Designing a nanobody against a DUF4189 protein

A glutamate sits among the aromatic side chains of a site built from strands and a helix. The site belongs to the target, a DUF4189 domain-containing protein from Roseobacteraceae, and the binder is a 119-residue nanobody. All structures and binding outcomes here are computed, not measured.

Target sequence: MKTRILALAMIMGLTGQVASAGQCGFAYCWGAVAIGQGGVWGWAHSHYSEQSAINALQNECGGNCDNLHTFYNSCGAIAEGSSGNWGFGEGATRAHAEYTAKAYCATYGGGCEIRAWACSP

Starting nanobody: QGQLVESGGGLVQPGGSLRLSCADAGSLFYLRTMAWYRQAPGKERELVARISPFDSANYADFVKGRFTISRDNAKSTLYLQMNSLKPEDTAMYYCARRDWTPGGDSDYWGQGTRVTVSA

Co-folded model of the target and the binder:
Amino acid sequence: MKTRILALAMIMGLTGQVASAGQCGFAYCWGAVAIGQGGVWGWAHSHYSEQSAINALQNECGGNCDNLHTFYNSCGAIAEGSSGNWGFGEGATRAHAEYTAKAYCATYGGGCEIRAWACSP
Amino acid sequence: QGQLVESGGGLVQPGGSLRLSCADAGSLFYLRTMAWYRQAPGKERELVARISPFDSANYADFVKGRFTISRDNAKSTLYLQMNSLKPEDTAMYYCARRDWTPGGDSDYWGQGTRVTVSA
């Protein structure tokens, strides 16, 4: 009786493609991007929690990424300009995230280039 | 510096509809991720819907297609169209803007608008 339910649950995985769930197997698929002093940068994606994404990225940066931003079920990007200006962007696609990041960065100064991006659908 | 001002709440019968509005007086509205949250009496605040700058929307599971988040960048206004309202939707509804800072990100909240769904 109970064993048949477990087998059907495996097949029901195909019906779990509803728009409300992330594509990494969790309801929220967390990512992060960051920049820091000395030209460091990093990214993370497909984490089950915001804190897990933060921890992974800080490990990559050796603790030197102090301008860090998180996002979920989306893409994120961070741009940095020539005078210390910066911008973060979030979007459904890499292109939208990068555009938003550069637009924010450009509001505060010139020379904006994408330093890091990640998608965590 | 902008403030978020919600409106459109009220008393409605089950099955009814309401449209919530949120005016954002801040700059750069078109680049912001915006969200609606709600808090029912005795419950924790919960996400209802989130919208990105290019109109990608995410909804909580309890919405089940009944609510639609949208934005009008020319008016710097966020909307939540709520249809097929149920008594369980009774809550204070908050507009939220995600603020980005180097030291950490935070949500900035409006004062809220009350929605009451009762027979």

Numbering runs sequentially along each chain, with no antibody scheme. Mutations are always in the binder, and their contact partners are in the target. Each mutant is made from the running best, initially the starting nanobody, and compared with it.

Is binding lost with R50->N, R98->Y and P102->T? In CDR2, R50 hydrogen-bonds to target Y72 and forms a salt bridge with E90. In CDR3, R98 grazes target E50 and T70, while P102 rests against N67 and W86.

Prediction: Yes, binding declines sharply, and no reliable bound structure emerges. Losing the salt bridge may contribute, but the three effects cannot be separated.

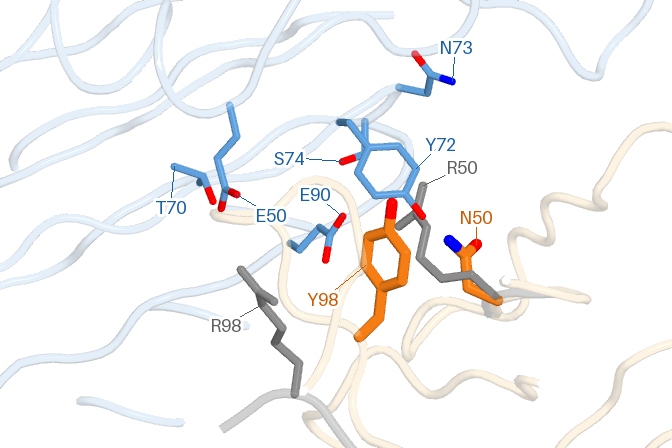
R50->N and R98->Y overlaid on the earlier pose near target E50, Y72 and E90, with old side chains gray, new ones orange and target residues blue. Throughout, dashed lines are the polar contacts of just the one model drawn; only those that persist from model to model count as bonds in the text.

How does T101->L affect recognition of the target? This CDR3 threonine lightly touches target N67, H69 and W86.

Prediction: Recognition improves, and this becomes the running best. Leucine only brushes H69 and W86, but binder T33 and W100 now pack against target E90. Contacts with target S20 and N67 are lost. The benefit may come indirectly, from the loop settling differently.

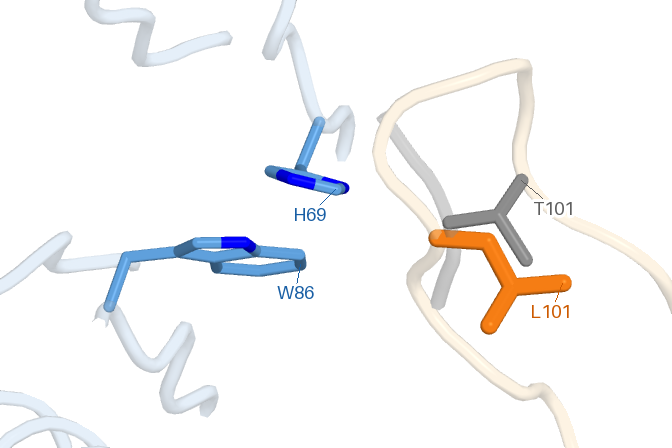
T101->L beside target H69 and W86.

Should I expect Y30->R to boost binding? This CDR1 tyrosine has no lasting contact with the target.

Prediction: No, expect a large decline, with no dependable placement of the binder. The contacts do not explain it.

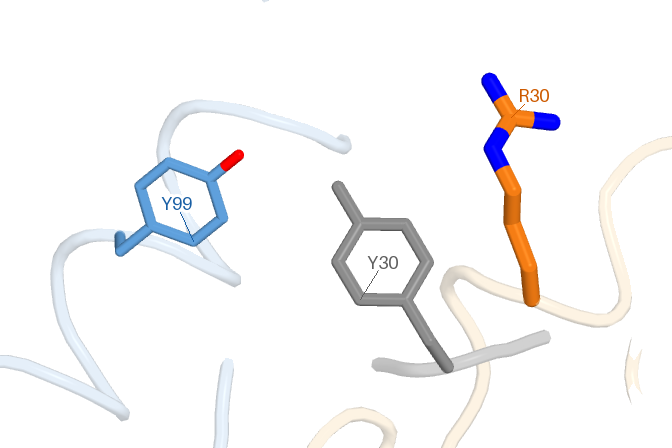
Y30->R beside target Y99.

Is binding lost with R98->L? In the running best, R98 forms a salt bridge with target E50.

Prediction: Yes, binding falls steeply, and the complex becomes uncertain. Leucine offers neither charge nor side-chain hydrogen bonds, which this position probably needs.

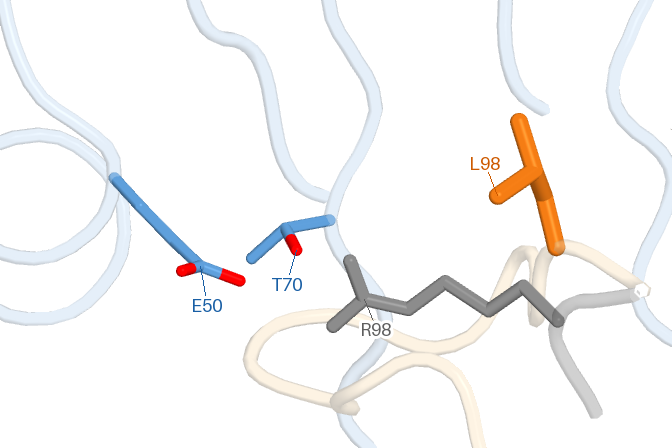
R98->L overlaid on the earlier pose, near target E50 and T70.

Could you help me understand what L28->W does to recognition? L28, in CDR1, lies against Y104 on the target's helix.

Prediction: Recognition suffers badly, and no convincing complex forms. Tryptophan is also hydrophobic, but its double ring may be too bulky here.

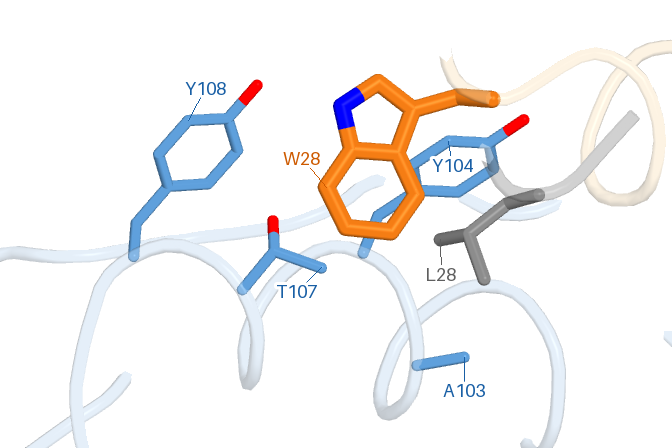
L28->W overlaid on the earlier pose, near target A103, Y104, T107 and Y108.

Should I expect a boost from Y30->R, W100->F and D107->Y? W100, in CDR3, packs against target H69, F88 and E90, while Y30 and D107 have no steady partners.

Prediction: No, expect a large decline, leaving the binding mode unresolved. Y30->R is already damaging alone in this background, so little can be learned about the other two.

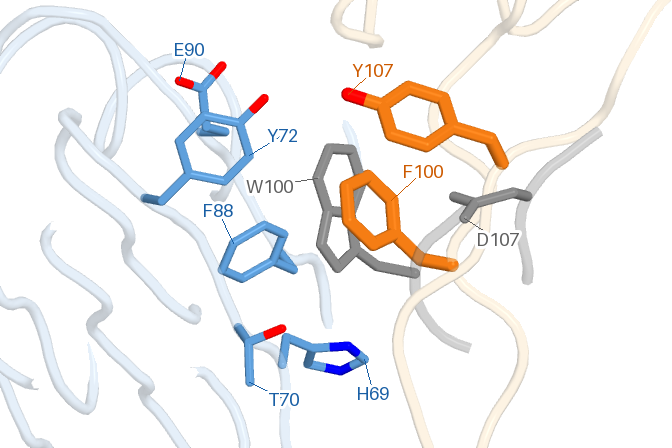
W100->F and D107->Y overlaid on the earlier pose, with target H69, F88 and E90.

Is binding lost with R50->F, L101->T and D105->H? R50 holds target Y72 and E90, L101 brushes H69 and W86, and D105 in CDR3 hydrogen-bonds to H69.

Prediction: Yes, binding declines greatly, without a trustworthy pose. Phenylalanine cannot replace arginine's polar bonds, a plausible cause, though the other mutations may share the blame.

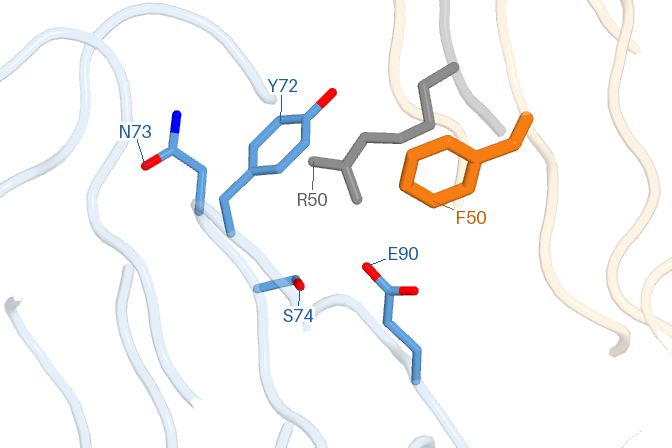
R50->F near target Y72, N73, S74 and E90.

What happens to recognition with L31->I, S56->N and W100->R? L31, in CDR1, meets target T100, A103 and Y104. S56, in CDR2, grazes target A92, and W100 covers H69, F88 and E90.

Prediction: Recognition suffers severely, and the binder cannot be placed reliably. A charge beside target F88 may be unwelcome, as may isoleucine's branching near the backbone.

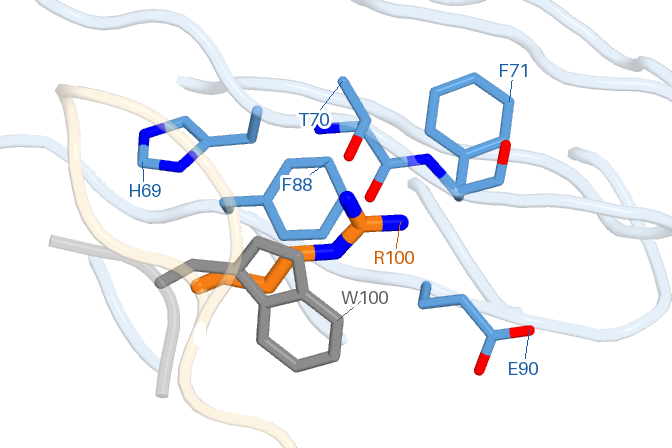
W100->R overlaid on the earlier pose, near target H69, F88 and E90.

Should I expect Y30->R, S52->L and W100->F to boost binding? Y30 has no steady partner, S52 in CDR2 hydrogen-bonds to target E90, and W100 lies against H69, F88 and E90.

Prediction: Yes, a large boost is likely, and all three enter the running best. R30 hydrogen-bonds to target Y99, L52 packs against E90 and A92, and F100 keeps the contact with F88. Binder T33 loses its packing against E90. Leucine may fill space that serine leaves open, but it is never tried alone. Both of its companions appear in earlier losing mutants, so a mutation's effect seems to depend on its context.

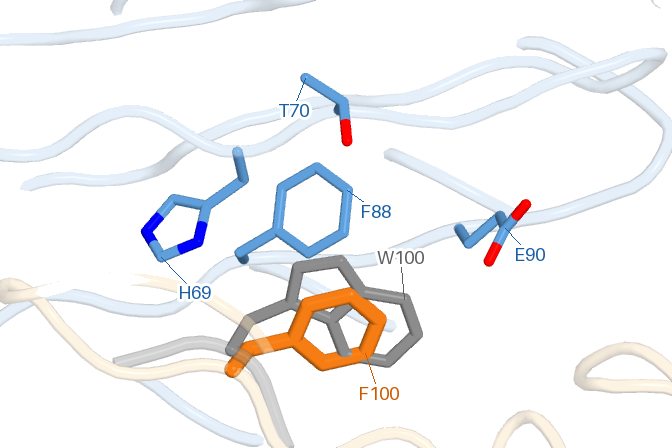
W100->F near target H69, T70, F88 and E90.

Is binding lost with L31->I, F54->H and F100->S? L31 now packs against target Y99, T100 and Y104, and its backbone hydrogen-bonds to Y104. F54, in CDR2, meets target H96 and Y99, and F100 meets F88.

Prediction: Yes, binding drops sharply, with no credible complex. Replacing both phenylalanines with more polar residues probably weakens packing against the target's rings.

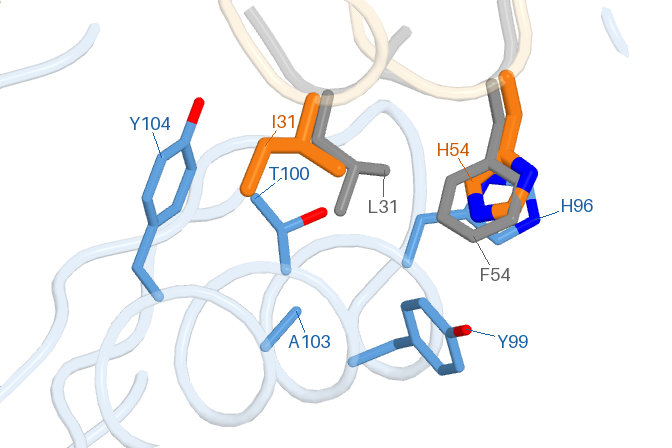
L31->I and F54->H overlaid on the earlier pose, near target H96, Y99 and Y104.

How do L52->P, A57->T and L101->I affect recognition? L52 rests on target E90 and A92, A57 grazes A19, and L101 brushes H69 and W86.

Prediction: Recognition suffers greatly. The binder shifts, P52 and T57 make no steady contact, and I101 keeps the light contacts of leucine. Hydrogen bonds from binder T33 to target E90 and from binder R50 to the Y72 backbone disappear. Proline may distort CDR2.

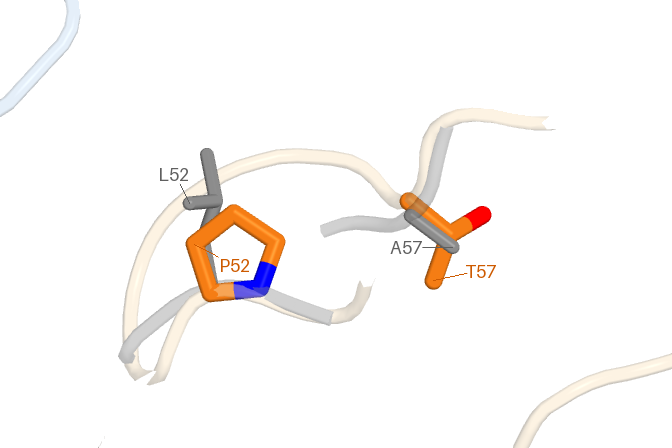
L52->P and A57->T, with the old binder overlaid on the new pose and no target residue close enough to draw.

Should I expect a boost from L28->D, L31->V and N58->D? Both leucines touch target Y104, L31 also reaches Y99 and T100, and N58 in CDR2 rests on A19.

Prediction: No, expect a steep decline. The pose moves, neither aspartate finds a steady partner, and V31 retains only the backbone hydrogen bond to Y104. Lost hydrophobic packing along the helix is a likely cause.

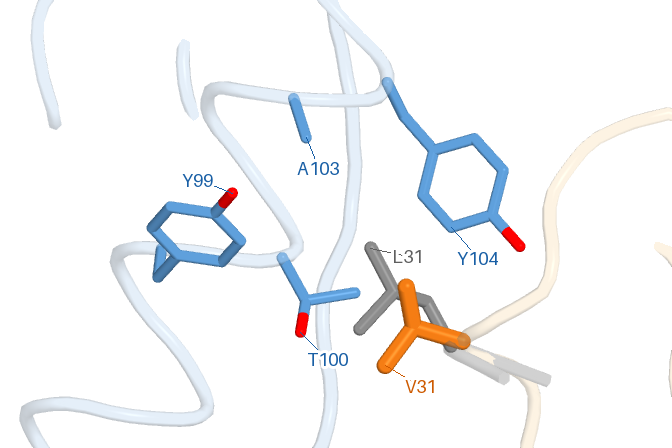
L31->V near target Y99, T100, A103 and Y104.

Is binding lost with T33->K, F54->H and F100->I? T33, in CDR1, hydrogen-bonds to target E90, F54 meets H96 and Y99, and F100 meets F88.

Prediction: Yes, binding declines heavily, and no clear pose remains. Lysine might seem a match for glutamate, but it may be too long here, and losing either phenyl ring could also explain the result.

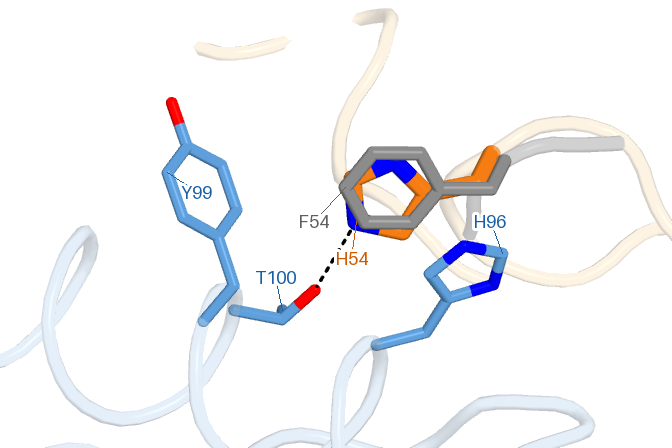
F54->H near target H96, Y99 and T100.

I wonder what R30->K does to recognition? R30 hydrogen-bonds to target Y99.

Prediction: Recognition looks essentially the same, and the running best keeps arginine. The binder shifts and lysine makes no lasting contact, suggesting that this hydrogen bond is dispensable.

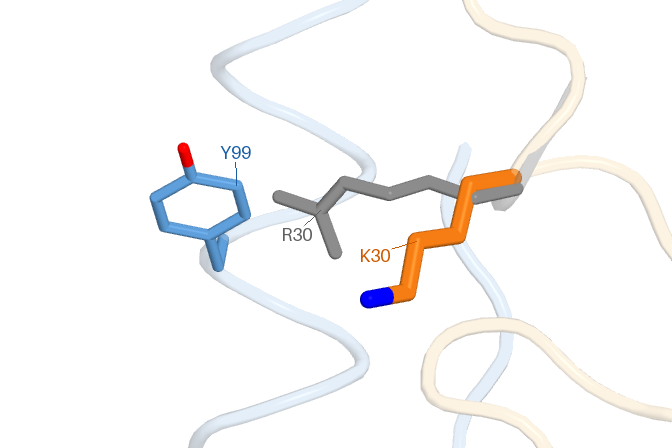
R30->K beside target Y99.

Should I expect L31->F to boost binding? L31 sits against target Y99, T100 and Y104.

Prediction: No, expect little change, so leucine stays. Phenylalanine keeps those contacts and the backbone hydrogen bond and adds target A103, while binder F100 reaches target H69. There seems to be room for a ring, but extra contact need not bring extra benefit.

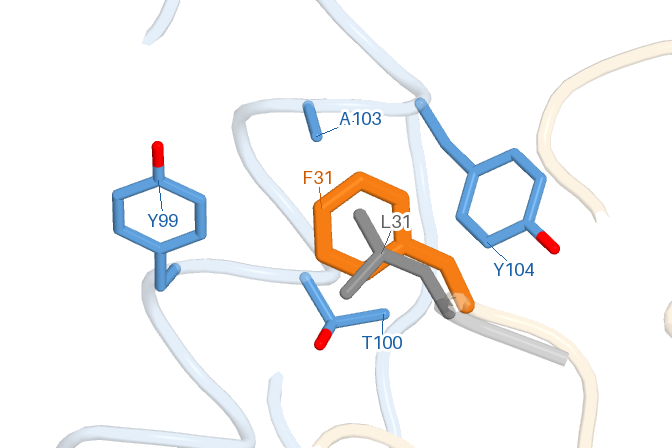
L31->F near target Y99, T100, A103 and Y104.

Is binding lost with L31->V, F54->S and F100->M? L31 and F54 cover the target's helix from H96 to Y104, and F100 lies against target F88.

Prediction: Yes, binding falls far, with no reliable structure. Smaller side chains probably leave the helix poorly covered, and methionine may not substitute for a ring.

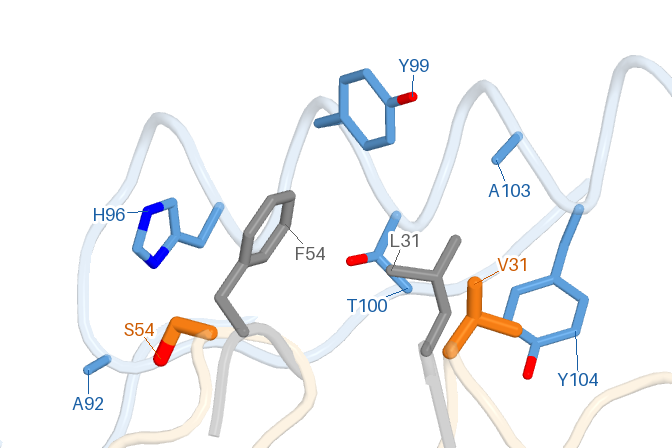
L31->V and F54->S overlaid on the earlier pose, near target H96, Y99, T100 and Y104.

How does recognition respond to L31->M, S56->H and N58->L? L31 meets target Y99, T100 and Y104, S56 grazes A92, and N58 rests on A19.

Prediction: Recognition suffers, so none is kept. Methionine preserves leucine's contacts, H56 packs against target A92, and binder L52 gains G91. L58 leaves target A19 and only brushes N73. That loss may matter, but the contacts give no clear explanation.

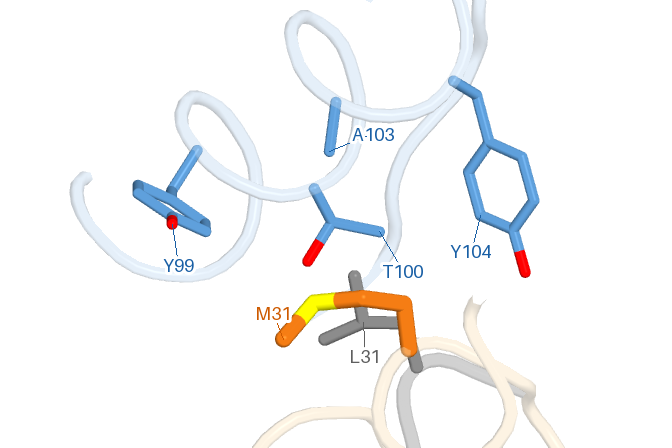
L31->M near target Y99, T100, A103 and Y104.

Should I expect a boost from D99->E, L101->T and D107->Y? All lie in CDR3, where L101 brushes target H69 and W86 and neither aspartate has a steady partner.

Prediction: Yes, a boost is likely, and this becomes the running best. E99 and Y107 make no lasting contact, and the restored T101 grazes target N67, H69 and W86. Packing returns between binder T33 and target E90, and between binder P102 and target N67. A change in loop shape may be responsible, but no single mutation can be credited.

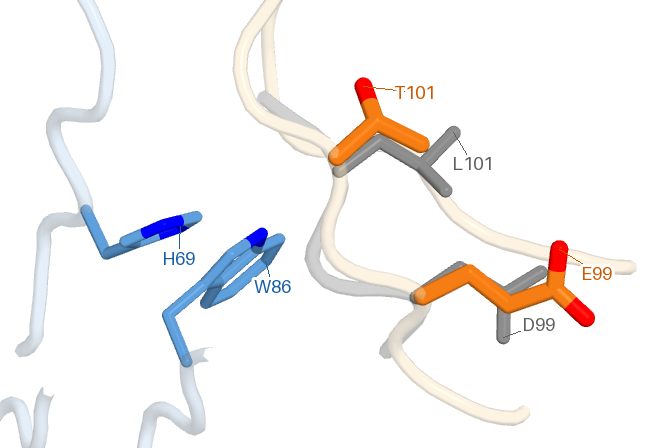
L101->T and D99->E, with target H69 and W86.

Is binding lost with L31->I, F54->N and P102->L? L31 meets target Y99, T100 and Y104, F54 meets H96 and Y99, and P102 rests on N67 and W86.

Prediction: Yes, binding declines sharply, and the pose becomes uncertain. Poorer packing on the helix and the loss of proline's rigidity are both plausible causes.

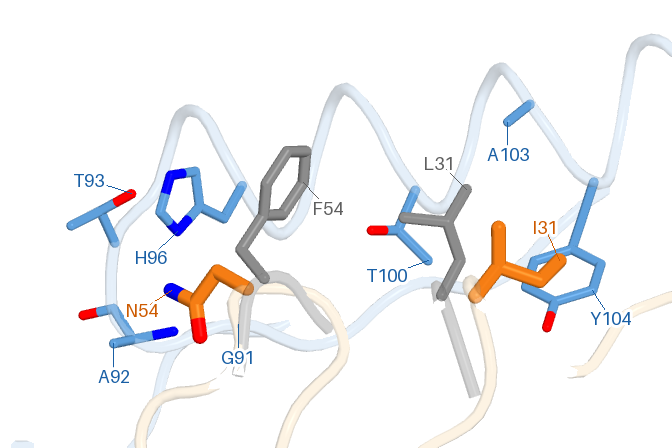
L31->I and F54->N overlaid on the earlier pose, near target H96, T100 and Y104.

The best design overall carries Y30->R, S52->L, D99->E, W100->F and D107->Y, with position 101 back to threonine. It is predicted to bind far better than the start, with a confidently modelled interface.

Final nanobody: QGQLVESGGGLVQPGGSLRLSCADAGSLFRLRTMAWYRQAPGKERELVARILPFDSANYADFVKGRFTISRDNAKSTLYLQMNSLKPEDTAMYYCARREFTPGGDSYYWGQGTRVTVSA

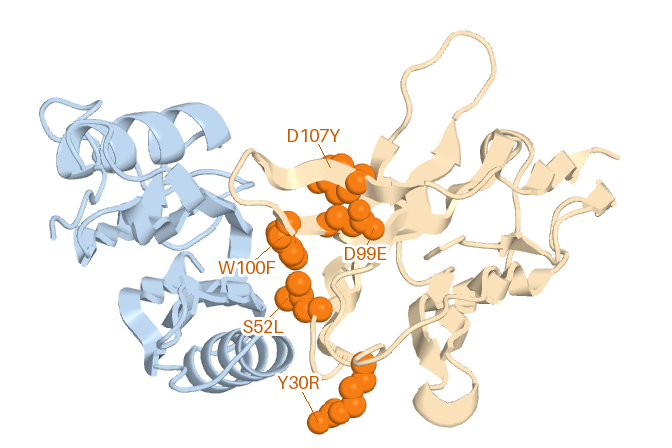
The final complex, with the target pale blue, the binder pale orange and side chains that differ from the start as orange spheres.

What does this target want from a binder? Around target E90, the predictions favor polar partners backed by close packing. In the final model, binder T33 supplies a hydrogen bond, R98 a salt bridge, and L52 and P53 hydrophobic cover. Binder R50 and R98 also hydrogen-bond to the target backbone, at Y72 and T70 respectively.

Along the target's helix, they favor hydrophobic binder residues: leucine at 28, leucine or phenylalanine at 31, and phenylalanine at 54. On the strands, they favor an aromatic ring at binder position 100 against target F88, proline at 102 against N67 and W86, and aspartate at 105 to hydrogen-bond with H69.

The predictions discourage tryptophan at binder position 28 and leucine at 98, each tried alone. With less certainty, because the mutations come in groups, they also discourage replacing R50 or using isoleucine or valine at 31, lysine at 33, proline at 52, polar residues at 54 or nonaromatic residues at 100.